Q: The target is a DUF2293 domain-containing protein from Hyphomicrobiales: MTTKRQQAIAKALTSTIPRVPYFDAEAIRGAAGSRRMRDLPPATALWLAAVAYIRHAHTDYDTLLDDGYGRDAARFFVVDAINDVLDRWGATRRLEPDATDEGDDLASGRIDDDQE

The starting design is a 72-residue minibinder: MSEEEIERRRRRLERIGNKTLRLDFEMYVKMVKRGKGPEFLLEKLEKDREKLKGEGKEVEEALEEIIELVRQ

Backbone model:
């Protein structure tokens, strides 16, 4: 049983990253549908979730942070790697080098949306 | 900095064989080519000074060269 929002996220996923592998797609869809992203338009939530997922799962981003680079430097360094993944997945968008870190905080859970 | 100078410095760092220095330099090059101010690297480079202490004269000199590039 899927909600109208989940259906919109799935549609956005197919139109944005049509060749994403199944297991990556499951992770991205789950993050985009999380409560912490509920106030975002579905396509926006999908995009931010995809970028954050790729950054952590398919680049050296976390290793760069462990090596002592700041978040801005690490994000900047991996933009090309993220876009290479997006290209392989048939993406209709690309990540800009100066993109804000707002999506990463939301997708990674740094902004707690389940605090009650 | 010219592409020839970048490649010259890259080859020197590859010969030295220190991964931290190679990554610091490539981060610098990428920031400059994209028009982003490389001063964001200074805090990291200062930490590297302590991390690489005792790794040898050539390693320490190469680090100071990168720091100088960032500060100019």
């Amino acid at each position: 049983m899927t909600t109208k929002r989940q259906q919109a996220i799935a549609k956005a996923l197919t139109s944005t990253i049509p060749r994403v592998p199944y297991f990556d797609a499951e992770a991205i869809r789950g993050a985009a549908g999380s409560r912490r992203m509920r106030d975002l338009p579905p396509a926006t939530a999908l995009w931010l979730a995809a970028v954050a997922y790729i950054r952590h799962a398919h680049t050296d981003y976390d290793t760069l942070l462990d090596d002592g680079y700041g978040r801005d430097a690490a994000r900047f360094f991996v933009v090309d790697a993220i876009n290479d993944v997006l290209d392989r997945w048939g993406a209709t968008r690309r990540l800009e080098p100066d993109a804000t870190d707002e999506g990463d905080d939301l997708a990674s859970g740094r902004i707690d949306d389940d605090q009650e | 900095m010219s592409e020839e100078e970048i490649e010259r410095r890259r080859r020197r760092l590859e010969r030295i064989g220190n991964k931290t220095l190679r990554l610091d330099f490539e981060m610098y090059v990428k920031m400059v080519k994209r028009g982003k101010g490389p001063e964001f690297l200074l805090e990291k480079l200062e930490k590297d000074r302590e991390k690489l202490k005792g790794e040898g004269k050539e390693v320490e000199e190469a680090l100071e060269e990168i720091i100088e590039l960032v500060r100019q």

Where do they meet?

A: Binder L23, M27 and M31, on helix 2, cover a patch formed by target L64, Y69, A73, F76 and F77. Binder K30 and R34 form salt bridges with target D80, while helix 3 lies against target G68 and Y69. All structures and effects here come from comparing computed predictions, not from measurements.

Q: Each step modifies the parent, the best design so far. Binder R22, in helix 2, has no steady target contact. Does R22->K impair binding?

A: No, predicted binding is about the same, and the parent stays. Lysine also makes no lasting contact and preserves the charge, which may explain the tie.

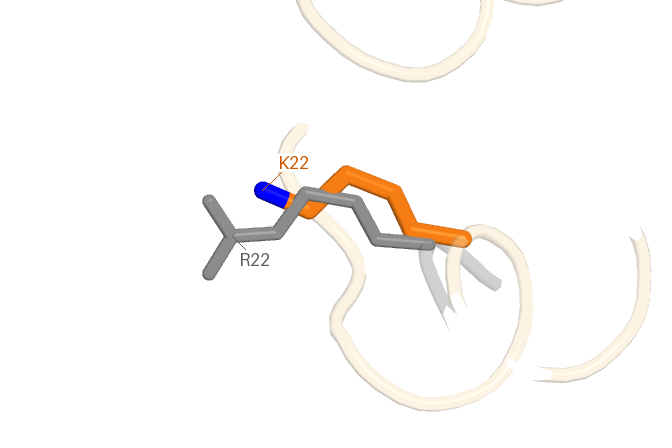
Binder R22->K, with the old side chain gray and the new one orange; target residues, blue in close-ups, are too distant to appear. Here and below, any dashes link polar atoms that lie close in one sampled model; the text follows the consensus of the predictions, so the two can differ.

Q: Binder R9, in helix 1, is off the interface. Does the R9->H variant bind less or more avidly than the parent?

A: Far more avidly, by prediction, so it becomes the parent. H9 is also off the interface, but binder T20 and L23 now touch target D67, T20 with a hydrogen bond, while some contacts with target Y69 and A73 go. The gain may come through D67, though how H9 causes this is unclear.

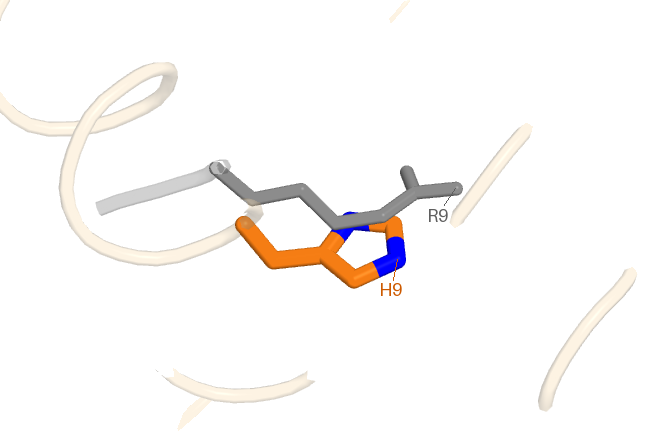
Binder R9->H, with no target residue near enough to draw.

Q: Binder E14, also in helix 1, has no stable target partner. Is E14->K expected to increase affinity?

A: No, a decrease is expected. K14 finds no partner either, so contacts do not explain the loss.

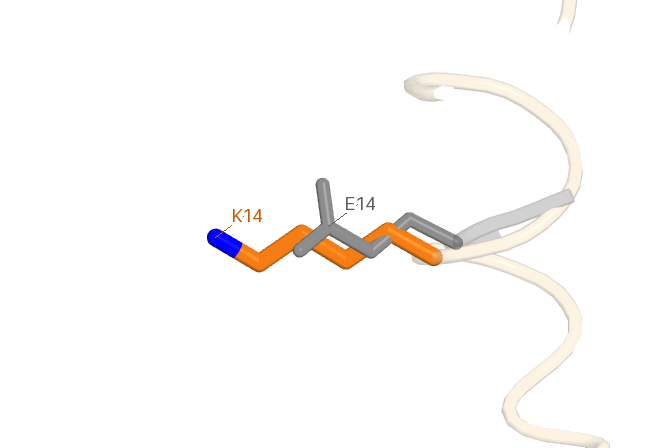
Binder E14->K, with no target residue nearby.

Q: Binder G56 sits in a loop, without steady target contact. Is G56->S better, worse or a tie?

A: Worse, in the prediction. Serine adds no contact; perhaps the loop prefers glycine's backbone freedom.

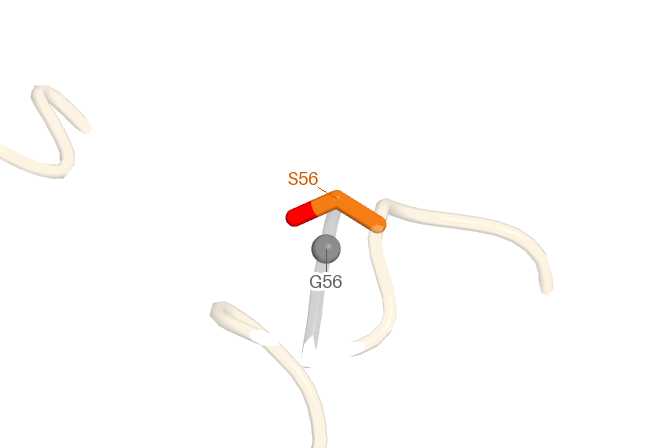
Binder G56->S, with no target residue in view.

Q: Binder K30, in helix 2, rests against target F76 and F77 and pairs with D80. What does K30->F do to affinity?

A: It sharply reduces predicted affinity, and no reliable bound arrangement emerges. A ring might seem to suit those aromatic neighbours, but it probably cannot replace lysine's flexibility and charge.

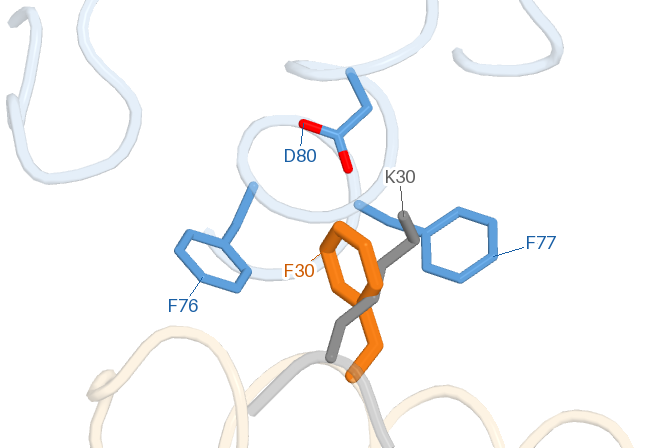
Binder K30->F beside target F76, F77 and D80.

Q: Binder K44, in helix 3, forms a salt bridge with target D67, hydrogen-bonds to its backbone and lies against G68 and Y69. Is K44->S worse at binding than the parent?

A: Yes, it is predicted to be far worse, with its placement uncertain. Serine is uncharged and likely too short to make those contacts.

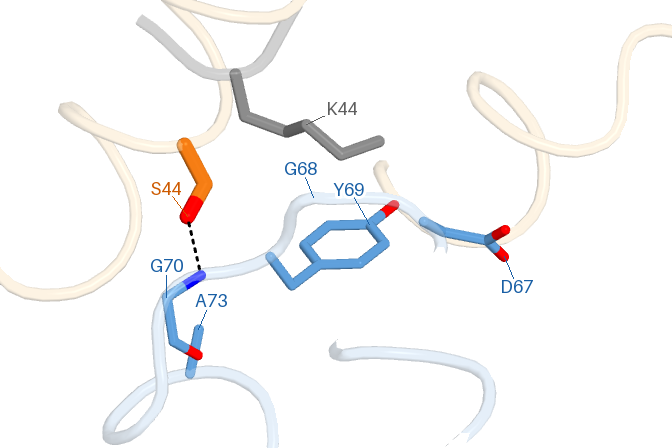
Binder K44->S with target D67, G68, Y69, G70 and A73.

Q: Binder R34, in helix 2, touches target F76 and P97 and pairs with D80. Does R34->G impair binding?

A: Yes, modelled binding is badly impaired. Glycine only grazes target F76, and binder T20 and L23 lose target D67. Both the missing side chain and a less stable helix could contribute.

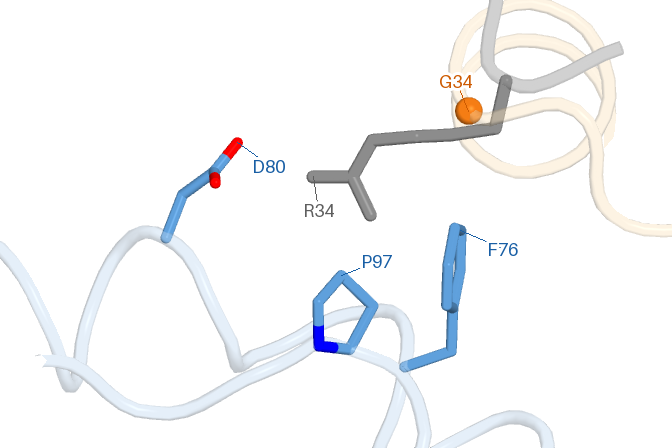
Binder R34->G with target F76, D80 and P97.

Q: Binder T20, in helix 2, nestles against target D67 and hydrogen-bonds to it. Does T20->S bind less or more avidly?

A: Far less avidly, the prediction says. Serine loses target D67 and merely brushes Y69, and binder L23 leaves D67 too. Since the hydroxyl remains, threonine's methyl group may be what holds it in position.

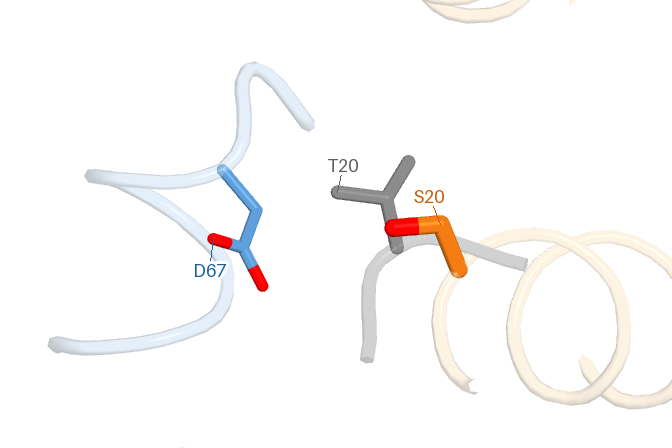
Binder T20->S beside target D67.

Q: Binder F40, in helix 3, sits against target A73. Is F40->L expected to increase affinity?

A: No, a large decrease is expected. Leucine makes no steady target contact, and binder T20 and L23 again lose target D67. Hydrophobicity alone seems insufficient without the ring's reach and shape.

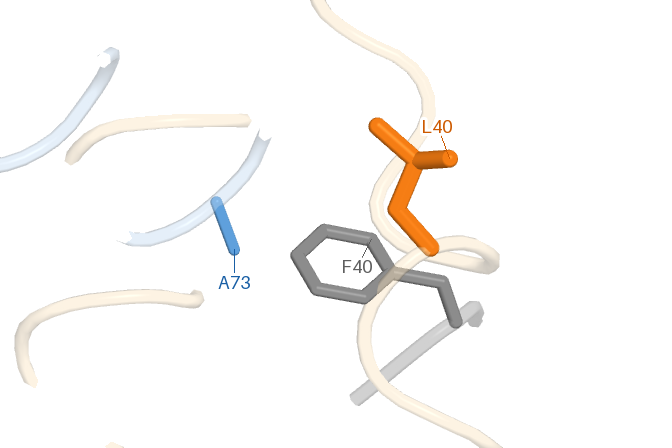
Binder F40->L beside target A73.

Q: Binder K51, in helix 3, makes a salt bridge to target D67 and a hydrogen bond to its backbone. How would you tag K51->H: better, worse or tie?

A: Worse, by a wide predicted margin, and the binder cannot be placed with confidence. Histidine is shorter and mostly neutral, so it probably serves this acidic site poorly.

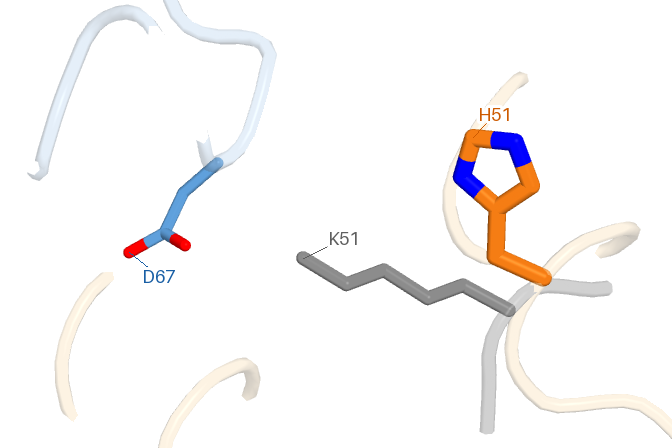
Binder K51->H beside target D67.

Q: Back at binder K44, which engages target D67, G68 and Y69, what does K44->V do to affinity?

A: It greatly reduces computed affinity, leaving the docking uncertain. Like serine, valine lacks the length and charge that target D67 appears to need.

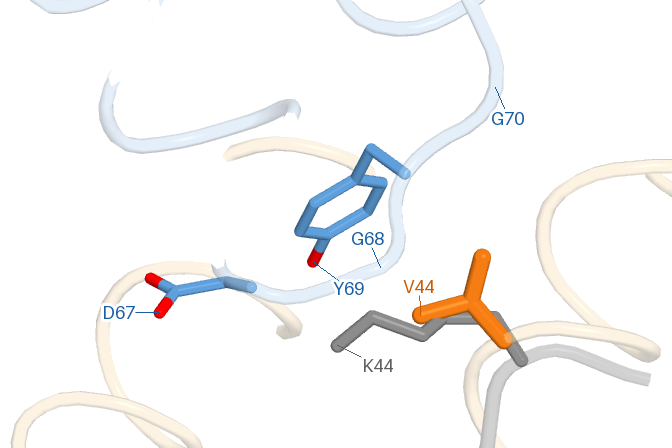
Binder K44->V with target D67, G68, Y69 and G70.

Q: Binder M27, in helix 2, lies among target Y69, A73, F76 and F77. Is M27->E worse at binding than the parent?

A: Yes, far worse by prediction, with no trustworthy bound structure. Burying a carboxylate in this largely nonpolar patch is probably costly.

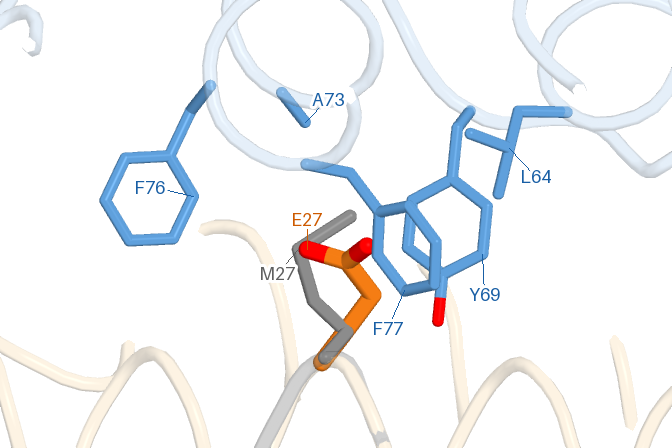
Binder M27->E, laid onto the parent's pose, with target L64, Y69, A73, F76 and F77.

Q: Binder P38, in helix 3, makes no lasting target contact. Does P38->K impair binding?

A: No, it improves predicted binding and joins H9 in the parent. K38 has no steady contact itself. However, binder M27 trades target A73 and F76 for L64, binder R34 hydrogen-bonds to the backbone of target F76, and binder F40 reaches target D72, while binder E26 leaves target F77. Replacing proline may let the helices settle differently.

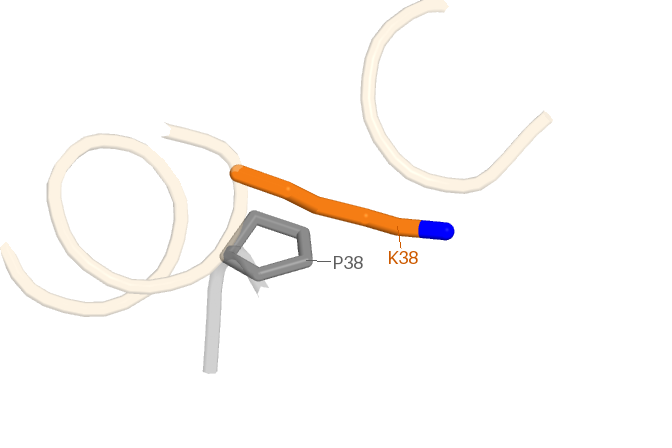
Binder P38->K, with no target residue close enough to show.

Q: In this parent, binder K44 still holds target D67, G68 and Y69. Does K44->M bind less or more avidly?

A: It is predicted to bind far less avidly, and its position is unresolved. Methionine comes close to lysine's length, so together with serine and valine it points to the charged amino group as the missing feature.

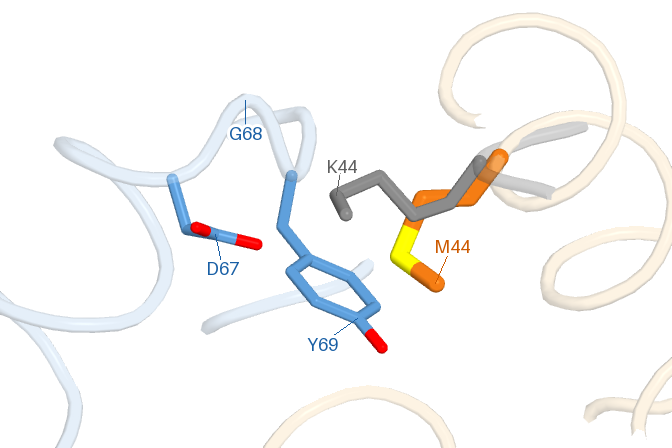
Binder K44->M, laid onto the parent's pose, with target D67, G68 and Y69.

Q: Binder L41, in helix 3, leans on target Y69. Is L41->P expected to increase affinity?

A: No, a decrease is expected. Proline still touches target Y69, but the binder shifts. It gains some packing elsewhere, yet binder L23 loses target D67, and binder R34 and K36 give up interactions with target F76. Proline probably distorts the helix.

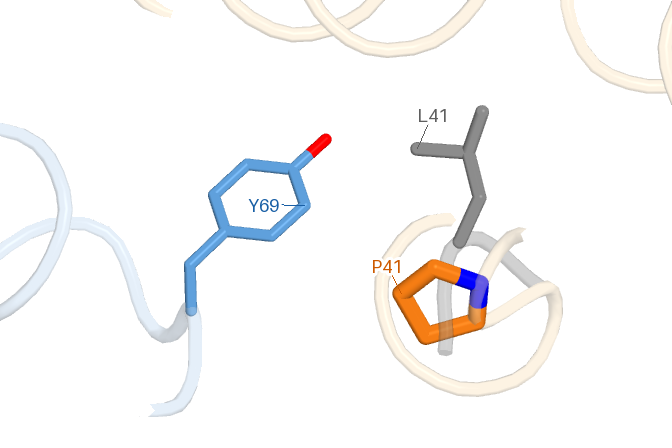
Binder L41->P beside target Y69, with the parent laid onto the new pose.

Q: Binder K36, in a loop, rests on target F76. Is K36->Q better, worse or a tie?

A: About a tie in the prediction, so the swap is not kept. Glutamine also rests on target F76, suggesting that this contact needs no charge.

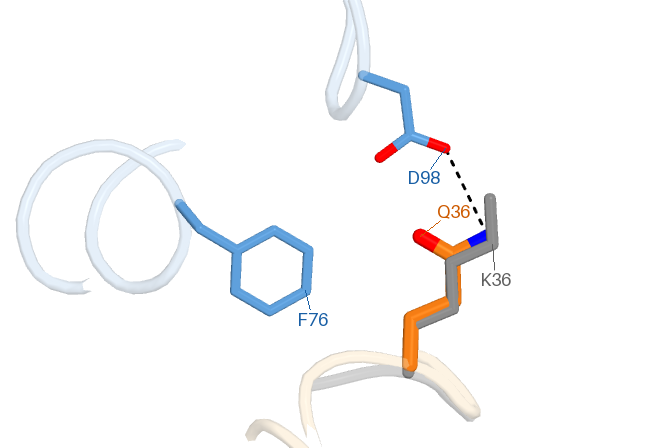
Binder K36->Q with target F76 and D98.

Q: Which design comes out best overall?

A: The one carrying R9->H/P38->K, predicted to bind far better than the start, with a confidently modelled interface: MSEEEIERHRRRLERIGNKTLRLDFEMYVKMVKRGKGKEFLLEKLEKDREKLKGEGKEVEEALEEIIELVRQ

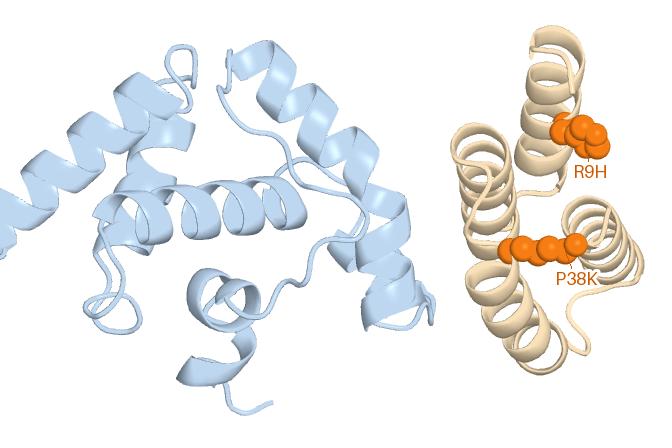
The final complex, with the target pale blue, the binder pale orange and its changed side chains, H9 and K38, as orange spheres.

Q: What does this target want from a binder?

A: The predictions favor surrounding target D67 with lysines at binder positions 44 and 51 and threonine at 20. For the patch around target Y69, F76 and F77, they favor nonpolar methionine at binder position 27, an aromatic ring at 40 and helix-friendly leucine at 41. Long, basic side chains are preferred over the alternatives tried at binder positions 30 and 34, although their salt bridges to target D80 are not among the final contacts. Binder position 22 tolerates lysine, and 36 tolerates glutamine.

Away from the interface, the predictions favor binder H9 and K38, apparently through indirect effects, and keeping E14 and G56. They argue against neutralizing the lysines that face target D67, trimming binder T20, R34 or F40, putting an acid into the nonpolar patch, or placing proline at binder position 41.